Engineer: A glutamine on one helix of our target, a DUF448 domain-containing protein from an Actinomycetota bacterium, meets three consecutive residues of the starting nanobody.

The target sequence is: MSVTRMCVGCRNRSTTDSLIRVVCEDLQVIVDRNRTHGGRGAYVHCNLECVQSAAIRKALPRALRVSALLDLQALIAYVTQESEVINR

The starting nanobody is: QVQLQESGGGLVQAGGSLRLSCAASGTIISSIDVGWYRQAPGKQREWVAGILSGGLIAYADFVKGRFTISRDNAKNTVFLQMNSLKPEDTAVYYCNRLLLKFKGGIEPWGKGTQVTVSS

Structure prediction before any mutation:
């Protein structure tokens, strides 16, 4: 039985194999690739549509329980590079 | 039909600057996610920078601090300001819709604009 989580972007539940876990570090949203980072995490599908949805709805600050502005550049860069059709 | 046209390349000395333009037709530039890519001879095409329709911006690690992507809605154009250019930045630069958002196939690539940085 795989664990399921809700994507904070589209709000659909998926197995954790199809989601990326993110955490807040120094007001930056970073990808917790090995799921070893302690503290509060959130899950989002690895695509720009879900990341952009989560940002617009302020779902990431809410899920990570941070009241300050979060820097999303690292998350967007990660998702863009992982999801490219052409080989990097 | 959405079309993106690259321009602004040229020959510059190391340390110099160039500003690339990606002019859109057939769509409103703020309604699409746009990326800059580059391809040096004998290498694979690589993502450089992106600006999402909602205004979020991101850069590849190798260009952090040197390049700035921006959008001018009145000109229907995305720009890439390239500063502190190095010889390894020599490549053909392309703009295209970020491929994550396009469904149904491979977006056609334009002719690109050549950037050559001499040492």
């Amino acid at each position: 039985m795989s664990v399921t989580r809700m994507c904070v972007g589209c709000r659909n539940r998926s197995t954790t194999d199809s989601l990326i876990r993110v955490v807040c570090e120094d007001l930056q949203v970073i990808v917790d690739r090995n799921r070893t980072h302690g503290g509060r995490g959130a899950y989002v599908h690895c695509n720009l549509e879900c990341v952009q949805s989560a940002a617009i709805r302020k779902a990431l600050p809410r899920a990570l329980r941070v009241s300050a502005l979060l820097d999303l550049q690292a998350l967007i860069a990660y998702v863009t590079q992982e999801s490219e059709v052409i080989n990097r | 039909q959405v079309q993106l046209q690259e321009s602004g390349g040229g020959l510059v000395q190391a340390g110099g600057s160039l500003r690339l333009s990606c002019a859109a037709s057939g769509t409103i530039i703020s309604s699409i996610d746009v990326g800059w890519y580059r391809q040096a001879p004998g290498k694979q095409r690589e993502w450089v920078a992106g600006i999402l329709s909602g205004g979020l911006i991101a850069y590849a690690d190798f260009v952090k601090g040197r390049f700035t992507i921006s959008r001018d809605n009145a000109k229907n154009t995305v720009f890439l300001q390239m500063n502190s250019l190095k010889p390894e930045d020599t490549a053909v630069y392309y703009c295209n819709r970020l491929l994550l958002k396009f469904k149904g196939g491979i977006e056609p690539w334009g002719k690109g604009t050549q950037v050559t940085v001499s040492s």

How do they fit together?

Analyst: The complexes are computed models, so every binding outcome is a prediction rather than a measurement. Numbering runs sequentially along each chain, not by an antibody scheme. That glutamine is target Gln52. In the binder's CDR2 loop, Leu52 rests against it, while Ser53 and the Gly54 backbone hydrogen-bond to it. Binder leucines cover target Leu48 and Ile76, and framework residues Trp47 and Tyr37 lie along the target helix from Ala77 to Glu84.

Engineer: Tag the L52T+L56F+L99V candidate: better, worse or tie.

Analyst: Far worse, by prediction. Binder Leu52 touches target Leu48, Gln52 and Ile76, and Leu56 also leans on Ile76, while Leu99 has no stable partner. The candidate has no reliable pose. Disturbing that nonpolar patch is a plausible cause, but the edits can't be separated.

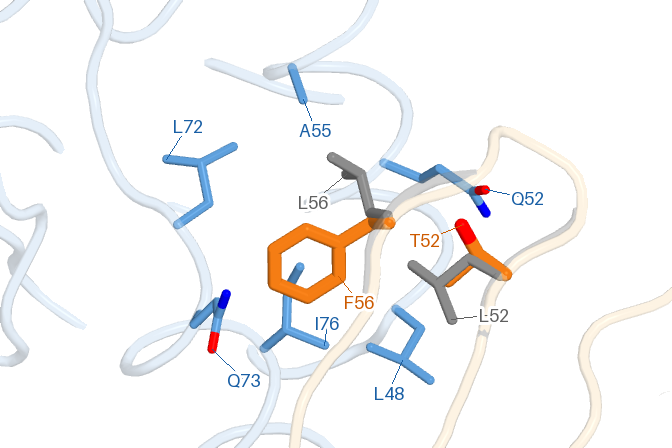
L52T+L56F laid onto the starting pose near target Leu48, Gln52 and Ile76, with old side chains gray, new ones orange and target residues blue. These views use one predicted model apiece and draw its polar contacts as dashes; some don't hold up in repeat predictions, and the text doesn't count them.

Engineer: Give me a call on I57E+Y59D: keep, cut or indifferent?

Analyst: Cut; predicted binding worsens sharply. Binder Ile57 and Tyr59 only graze the target around Gln73, yet with two acids there the nanobody can't be placed with confidence. Such light contacts don't explain a loss this large.

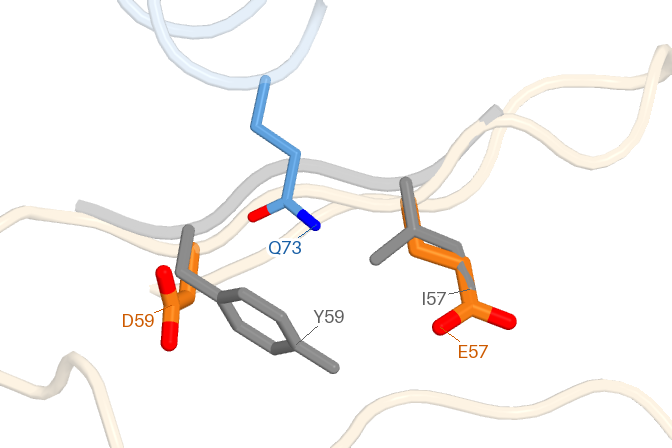
I57E+Y59D laid onto the starting pose beside target Gln73.

Engineer: Judge S53D: does binding drop?

Analyst: Yes, it is predicted to drop steeply. Binder Ser53 hydrogen-bonds to target Gln52, and with aspartate no dependable pose emerges. A serine hydroxyl can donate a hydrogen bond, whereas a carboxylate only accepts and is costly to pull out of water, which may be the trouble.

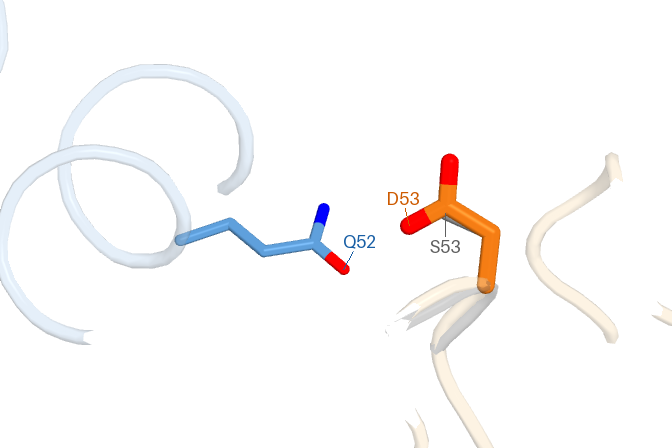
S53D laid onto the starting pose beside target Gln52.

Engineer: Report the expected outcome of D33M+I57T relative to the template, our best design so far.

Analyst: Likely improved, so this becomes the template. Binder Asp33 hardly reaches target Gln52, but Met33 settles against both it and Leu48. Thr57 stays as peripheral as Ile57. The binder's Ser53 adds a backbone hydrogen bond to Gln52, while its Leu100 leaves target Leu48 and Ser83. A nonpolar side chain should suit Leu48 better than an acid, though neither edit is tested alone.

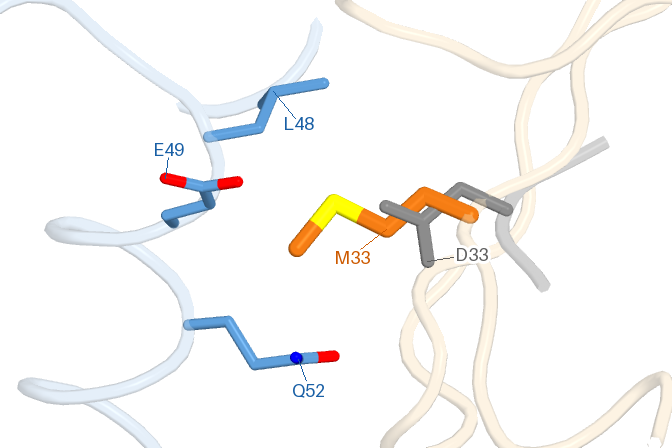
D33M with target Leu48, Glu49 and Gln52.

Engineer: Is binding worse or better with S53T?

Analyst: Neither; it is predicted to be about the same. Binder Thr53 retains the side-chain and backbone hydrogen bonds to target Gln52, suggesting that the hydroxyl matters and the extra methyl is tolerated. The template keeps serine.

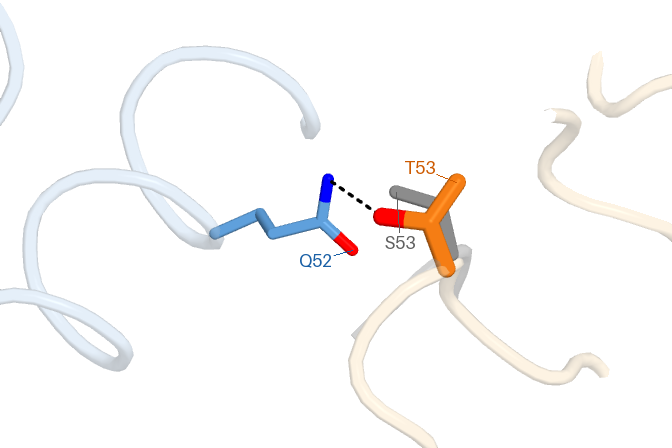
S53T with target Gln52.

Engineer: What happens to binding with G54V?

Analyst: It likely goes up a lot. Binder Gly54 offers target Gln52 only a backbone hydrogen bond. Valine preserves that bond and adds side-chain packing against target Gln52 and Ile56, probably covering surface that glycine leaves exposed. Val54 joins the template.

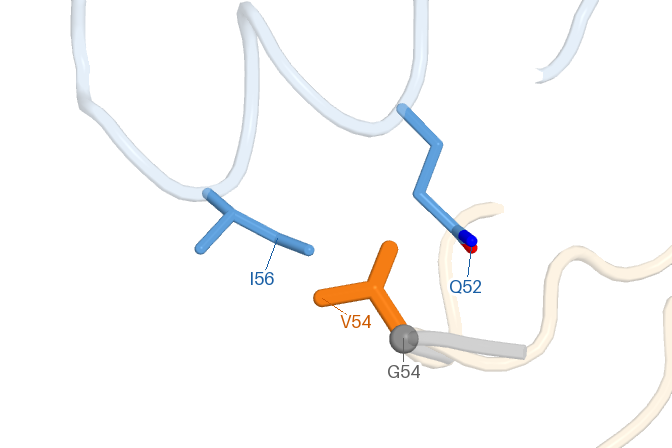
G54V with target Gln52 and Ile56.

Engineer: Better, worse or tie for L52S+L56G+Y59P?

Analyst: Much worse in the prediction, with no trustworthy pose. The binder gives up two leucines that meet target Ile76, and proline restricts the backbone where Tyr59 only brushes the target. Lost packing, a distorted backbone or both could be responsible.

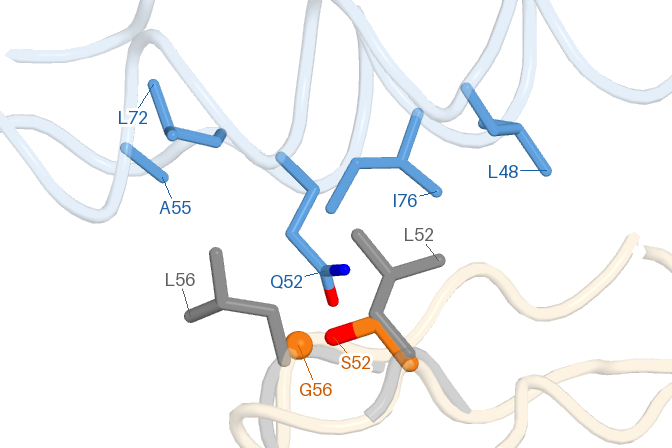
L52S+L56G laid onto the template's pose near target Leu48, Gln52 and Ile76.

Engineer: Keep, cut or indifferent on M33F+L56R+K101F?

Analyst: Cut; modelled binding is far weaker, and the nanobody sits differently. Binder residue 33 moves from target Leu48 and Gln52 to Ile76 and the stretch from Glu82 to Glu84. Binder Arg56 trades target Ile76 for a salt bridge to Glu82 and a bond to the Thr80 backbone. Binder Phe101 lands on target Leu69, Leu70 and Asp71, abandoning lysine's links to Glu84 and Asn87. The new contacts apparently don't make up for the old arrangement.

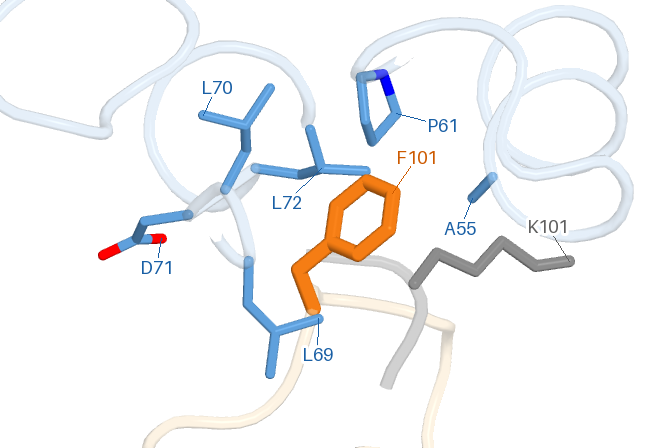
K101F near target Leu69, Leu70 and Asp71, with the old binder laid onto the candidate's pose.

Engineer: Does binding drop with K101S?

Analyst: Yes, it is expected to drop. Binder Lys101 lies against target Glu84, forms a salt bridge with it and bonds through its backbone to target Asn87. Serine merely skims Asn87, and seems to lack both the reach and the charge for Glu84.

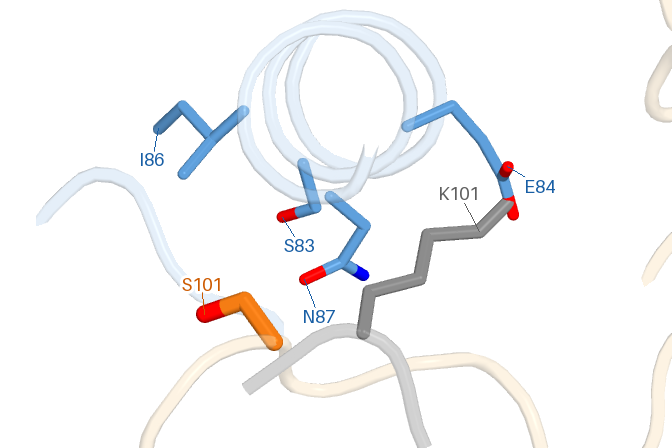
K101S with target Ser83, Glu84 and Asn87.

Engineer: What is the expected outcome of M33Y+L52W against the template?

Analyst: Likely impaired, and severely. Binder Met33 and Leu52 share target Leu48 and Gln52, so two bulky rings may overcrowd one spot. With no convincing pose for the candidate, that remains an inference.

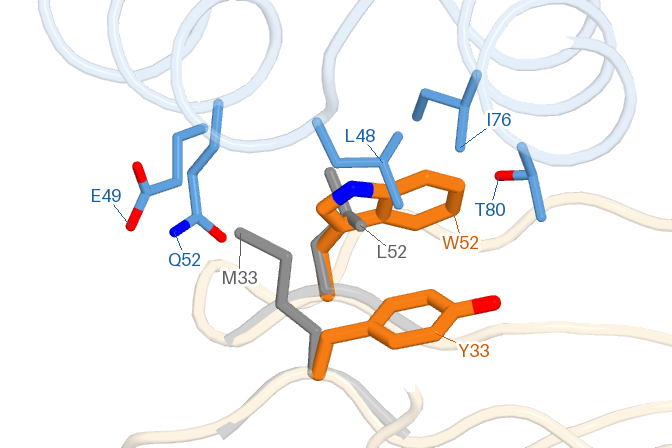
M33Y+L52W laid onto the template's pose near target Leu48, Gln52 and Ile76.

Engineer: Is binding worse or better with L99R+K101S+F102P?

Analyst: Better, as modelled, and all three enter the template. Contacts change across CDR3. Binder residue 99 shifts from target Glu49 to Ser83 and Asn87. Ser101 gives up the Glu84 salt bridge but touches target Asn47 and bonds through its backbone to Ser83. Where binder Phe102 scarcely meets Asn87, Pro102 makes a backbone bond to it and nestles against target Cys46, Ser83 and Ile86. Binder Leu100 also gains a backbone-to-backbone bond with target Leu48 and contact with Glu49. So an edit that hurts alone can belong to a favorable combination, perhaps because the loop settles differently.

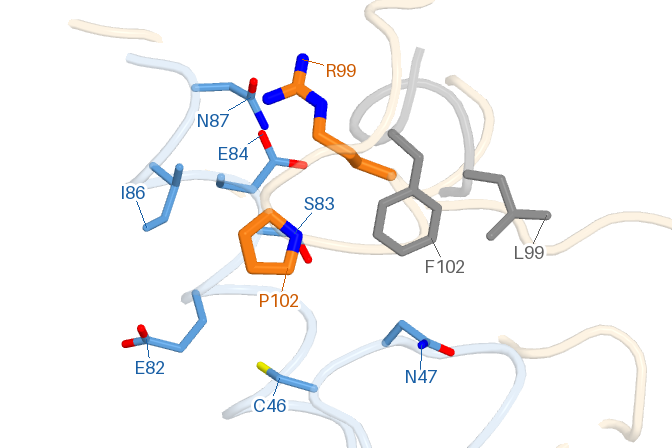
L99R+F102P with target Cys46, Ser83, Ile86 and Asn87.

Engineer: What happens with S53P?

Analyst: Binding likely goes down. Proline has neither a hydroxyl nor a backbone NH, and binder Pro53 touches target Gln52 without either of serine's hydrogen bonds. Binder Leu56 gains target Leu72, but Leu52 loses Gln52, Arg99 loses Ser83 and Leu100 loses its bond to Leu48.

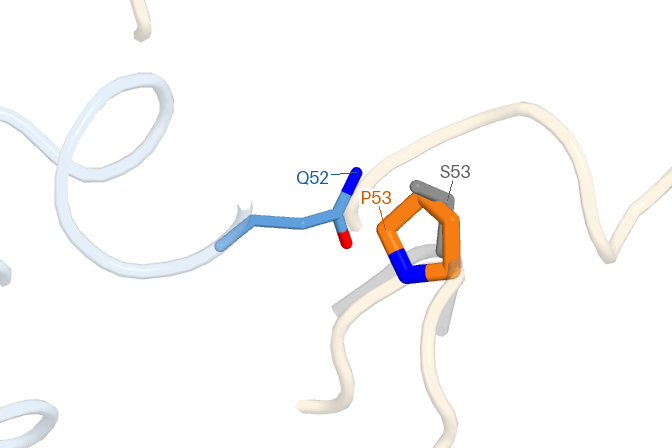
S53P with target Gln52.

Engineer: Tag V54L+L56I as better, worse or tie.

Analyst: Worse by a wide predicted margin. Binder Leu54 keeps valine's contacts and adds target Ala55, Ile56 still meets target Ile76, and Pro102 slips off target Ser83. These small changes don't account for the size of the drop, and either edit could be behind it.

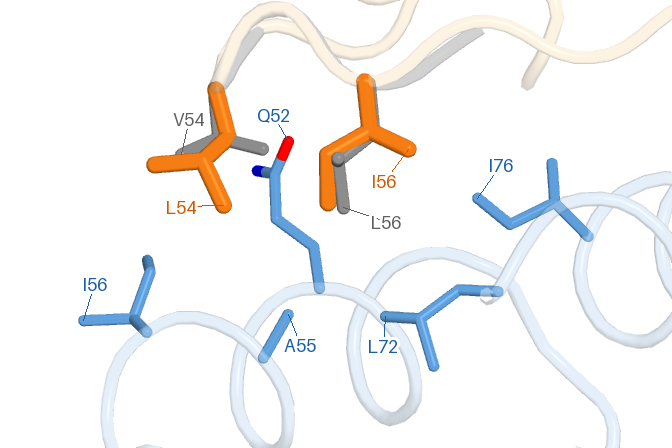
V54L+L56I with target Gln52, Ala55, Ile56 and Ile76.

Engineer: Your call on M33L+P102R?

Analyst: Indifferent; computed binding is about flat, so the template stays. Binder Leu33 holds target Leu48 but not Gln52. Arg102 replaces proline's contacts with a salt bridge and hydrogen bond to target Glu82, plus packing on Val85 and the like-charged Arg88. Binder Leu100 gains a backbone bond to target Ser83, while Leu52 loses Leu48 and Arg99 loses Ser83. Gains and losses may cancel.

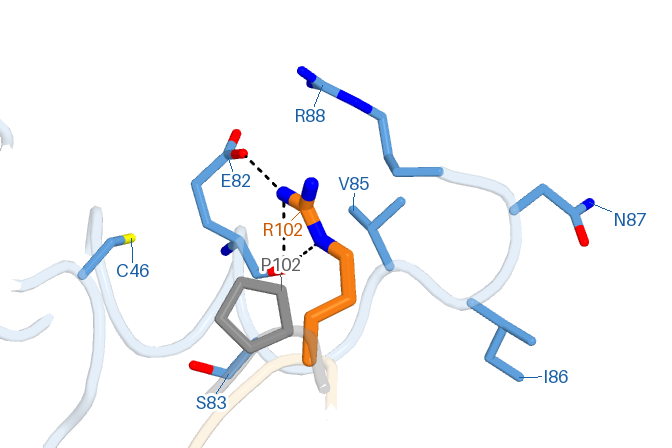
P102R with target Glu82, Val85 and Arg88.

Engineer: Judge V54G: does binding fall?

Analyst: Yes, predicted binding falls a long way. The backbone bond to target Gln52 survives, but the packing on target Gln52 and Ile56 disappears. Binder Ser101 and Pro102 also lose their packing on target Asn47 and Ser83, respectively. This reversal supports the value of valine's side chain even with the altered CDR3.

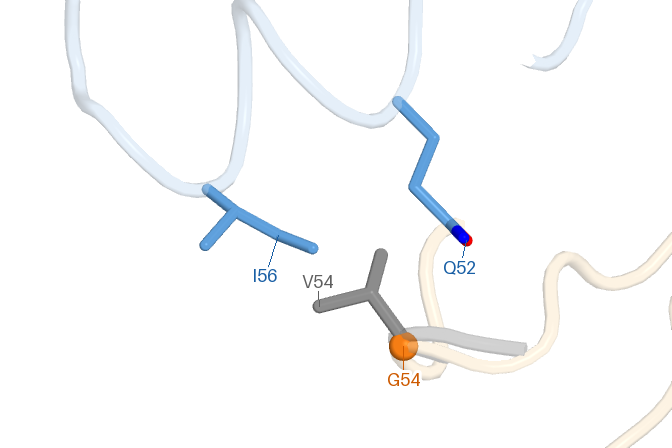
V54G with target Gln52 and Ile56.

Engineer: Report the expectation for L52M+L98F+L100N relative to the template.

Analyst: Likely much impaired. Binder Met52 retains leucine's partners, and Phe98 extends beyond target Leu48 to Ile76 and Thr80. Asn100, however, exchanges the Leu48 backbone bond and Glu49 contact for target Asn47. Binder Tyr37 lets go of target Glu84, and Ser53 loses a bond to Gln52. The larger ring might displace its neighbors, but no single edit is isolated.

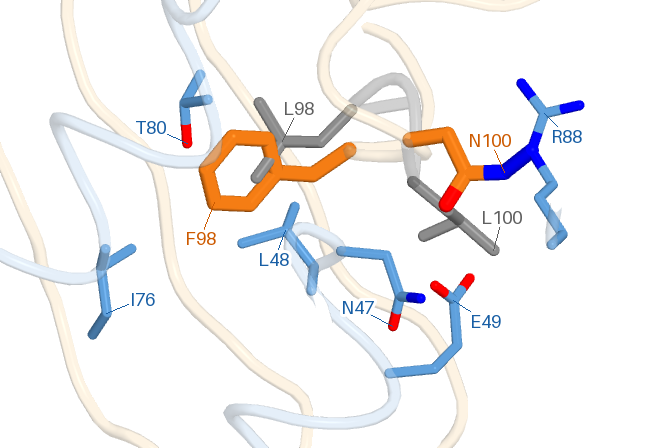
L98F+L100N with target Asn47, Leu48, Glu49, Ile76 and Thr80.

Engineer: Worse or better with L56T+T57H+L100Y?

Analyst: Far worse, the prediction says, and the pose is uncertain. Binder Thr57 is marginal to the interface, but Leu56 covers target Ile76 and Leu100 engages target Leu48 and Glu49. Replacing those leucines could unsettle both loops at once.

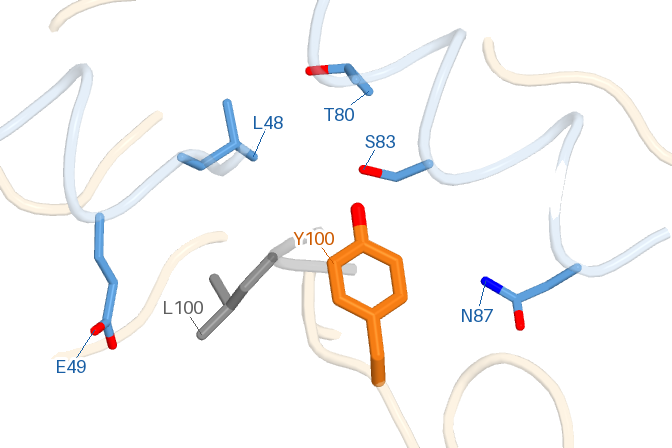
L100Y laid onto the template's pose near target Leu48, Glu49 and Ser83.

Engineer: What happens to binding with A58H?

Analyst: It likely goes down heavily. Binder Ala58 fits against target Gln73, Ile76 and Ala77. Histidine keeps Ile76 and gains packing and a hydrogen bond with target Thr80, but loses the other two. A small side chain probably lets this helix sit closer.

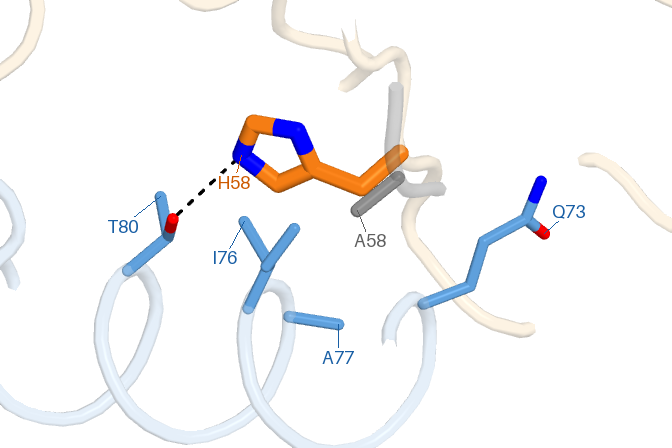
A58H with target Gln73, Ile76, Ala77 and Thr80.

Engineer: Which design comes out best overall?

Analyst: The one carrying D33M+G54V+I57T+L99R+K101S+F102P, predicted to bind far better than the start, with a confidently modelled interface.

Its sequence is: QVQLQESGGGLVQAGGSLRLSCAASGTIISSIMVGWYRQAPGKQREWVAGILSVGLTAYADFVKGRFTISRDNAKNTVFLQMNSLKPEDTAVYYCNRLRLSPKGGIEPWGKGTQVTVSS

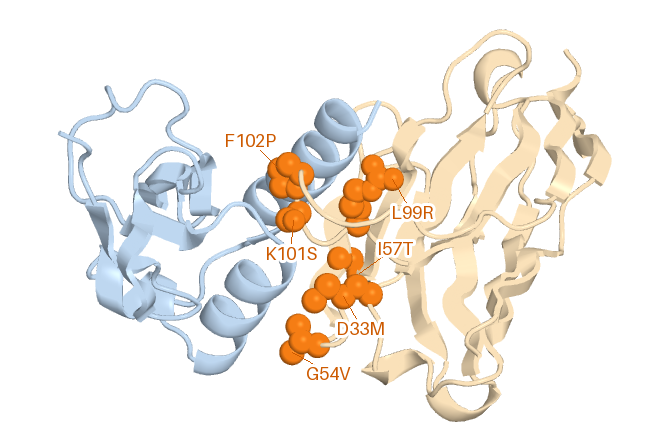
The whole final complex, with the target pale blue, the binder pale orange and side chains that differ from the start as orange spheres.

Engineer: So what does this target want from a binder?

Analyst: The predictions favor hydrogen bonds to target Gln52 with nonpolar packing around them. On the binder, that means serine or threonine at 53, valine at 54 to reach target Ile56, and a medium-sized nonpolar residue such as methionine at 33. They favor keeping leucines at 52, 56 and 98 over target Leu48 and Ile76, though those positions change only alongside others. Along the helix bearing Ile76, the binder's small Ala58 and aromatic Trp47 and Tyr37 carry the contact. In CDR3, Arg99, Ser101 and Pro102 are favored as a set, with Leu100 bonded to the target backbone.

They disfavor aspartate or proline at binder position 53, glycine at 54, histidine at 58, and serine at 101 on its own. Combinations that put aromatic rings at 33, 52, 56, 98 or 100, or acids at 57 and 59, also fare poorly, as does even the mild-looking V54L+L56I. A close fit appears to count for more than added contacts.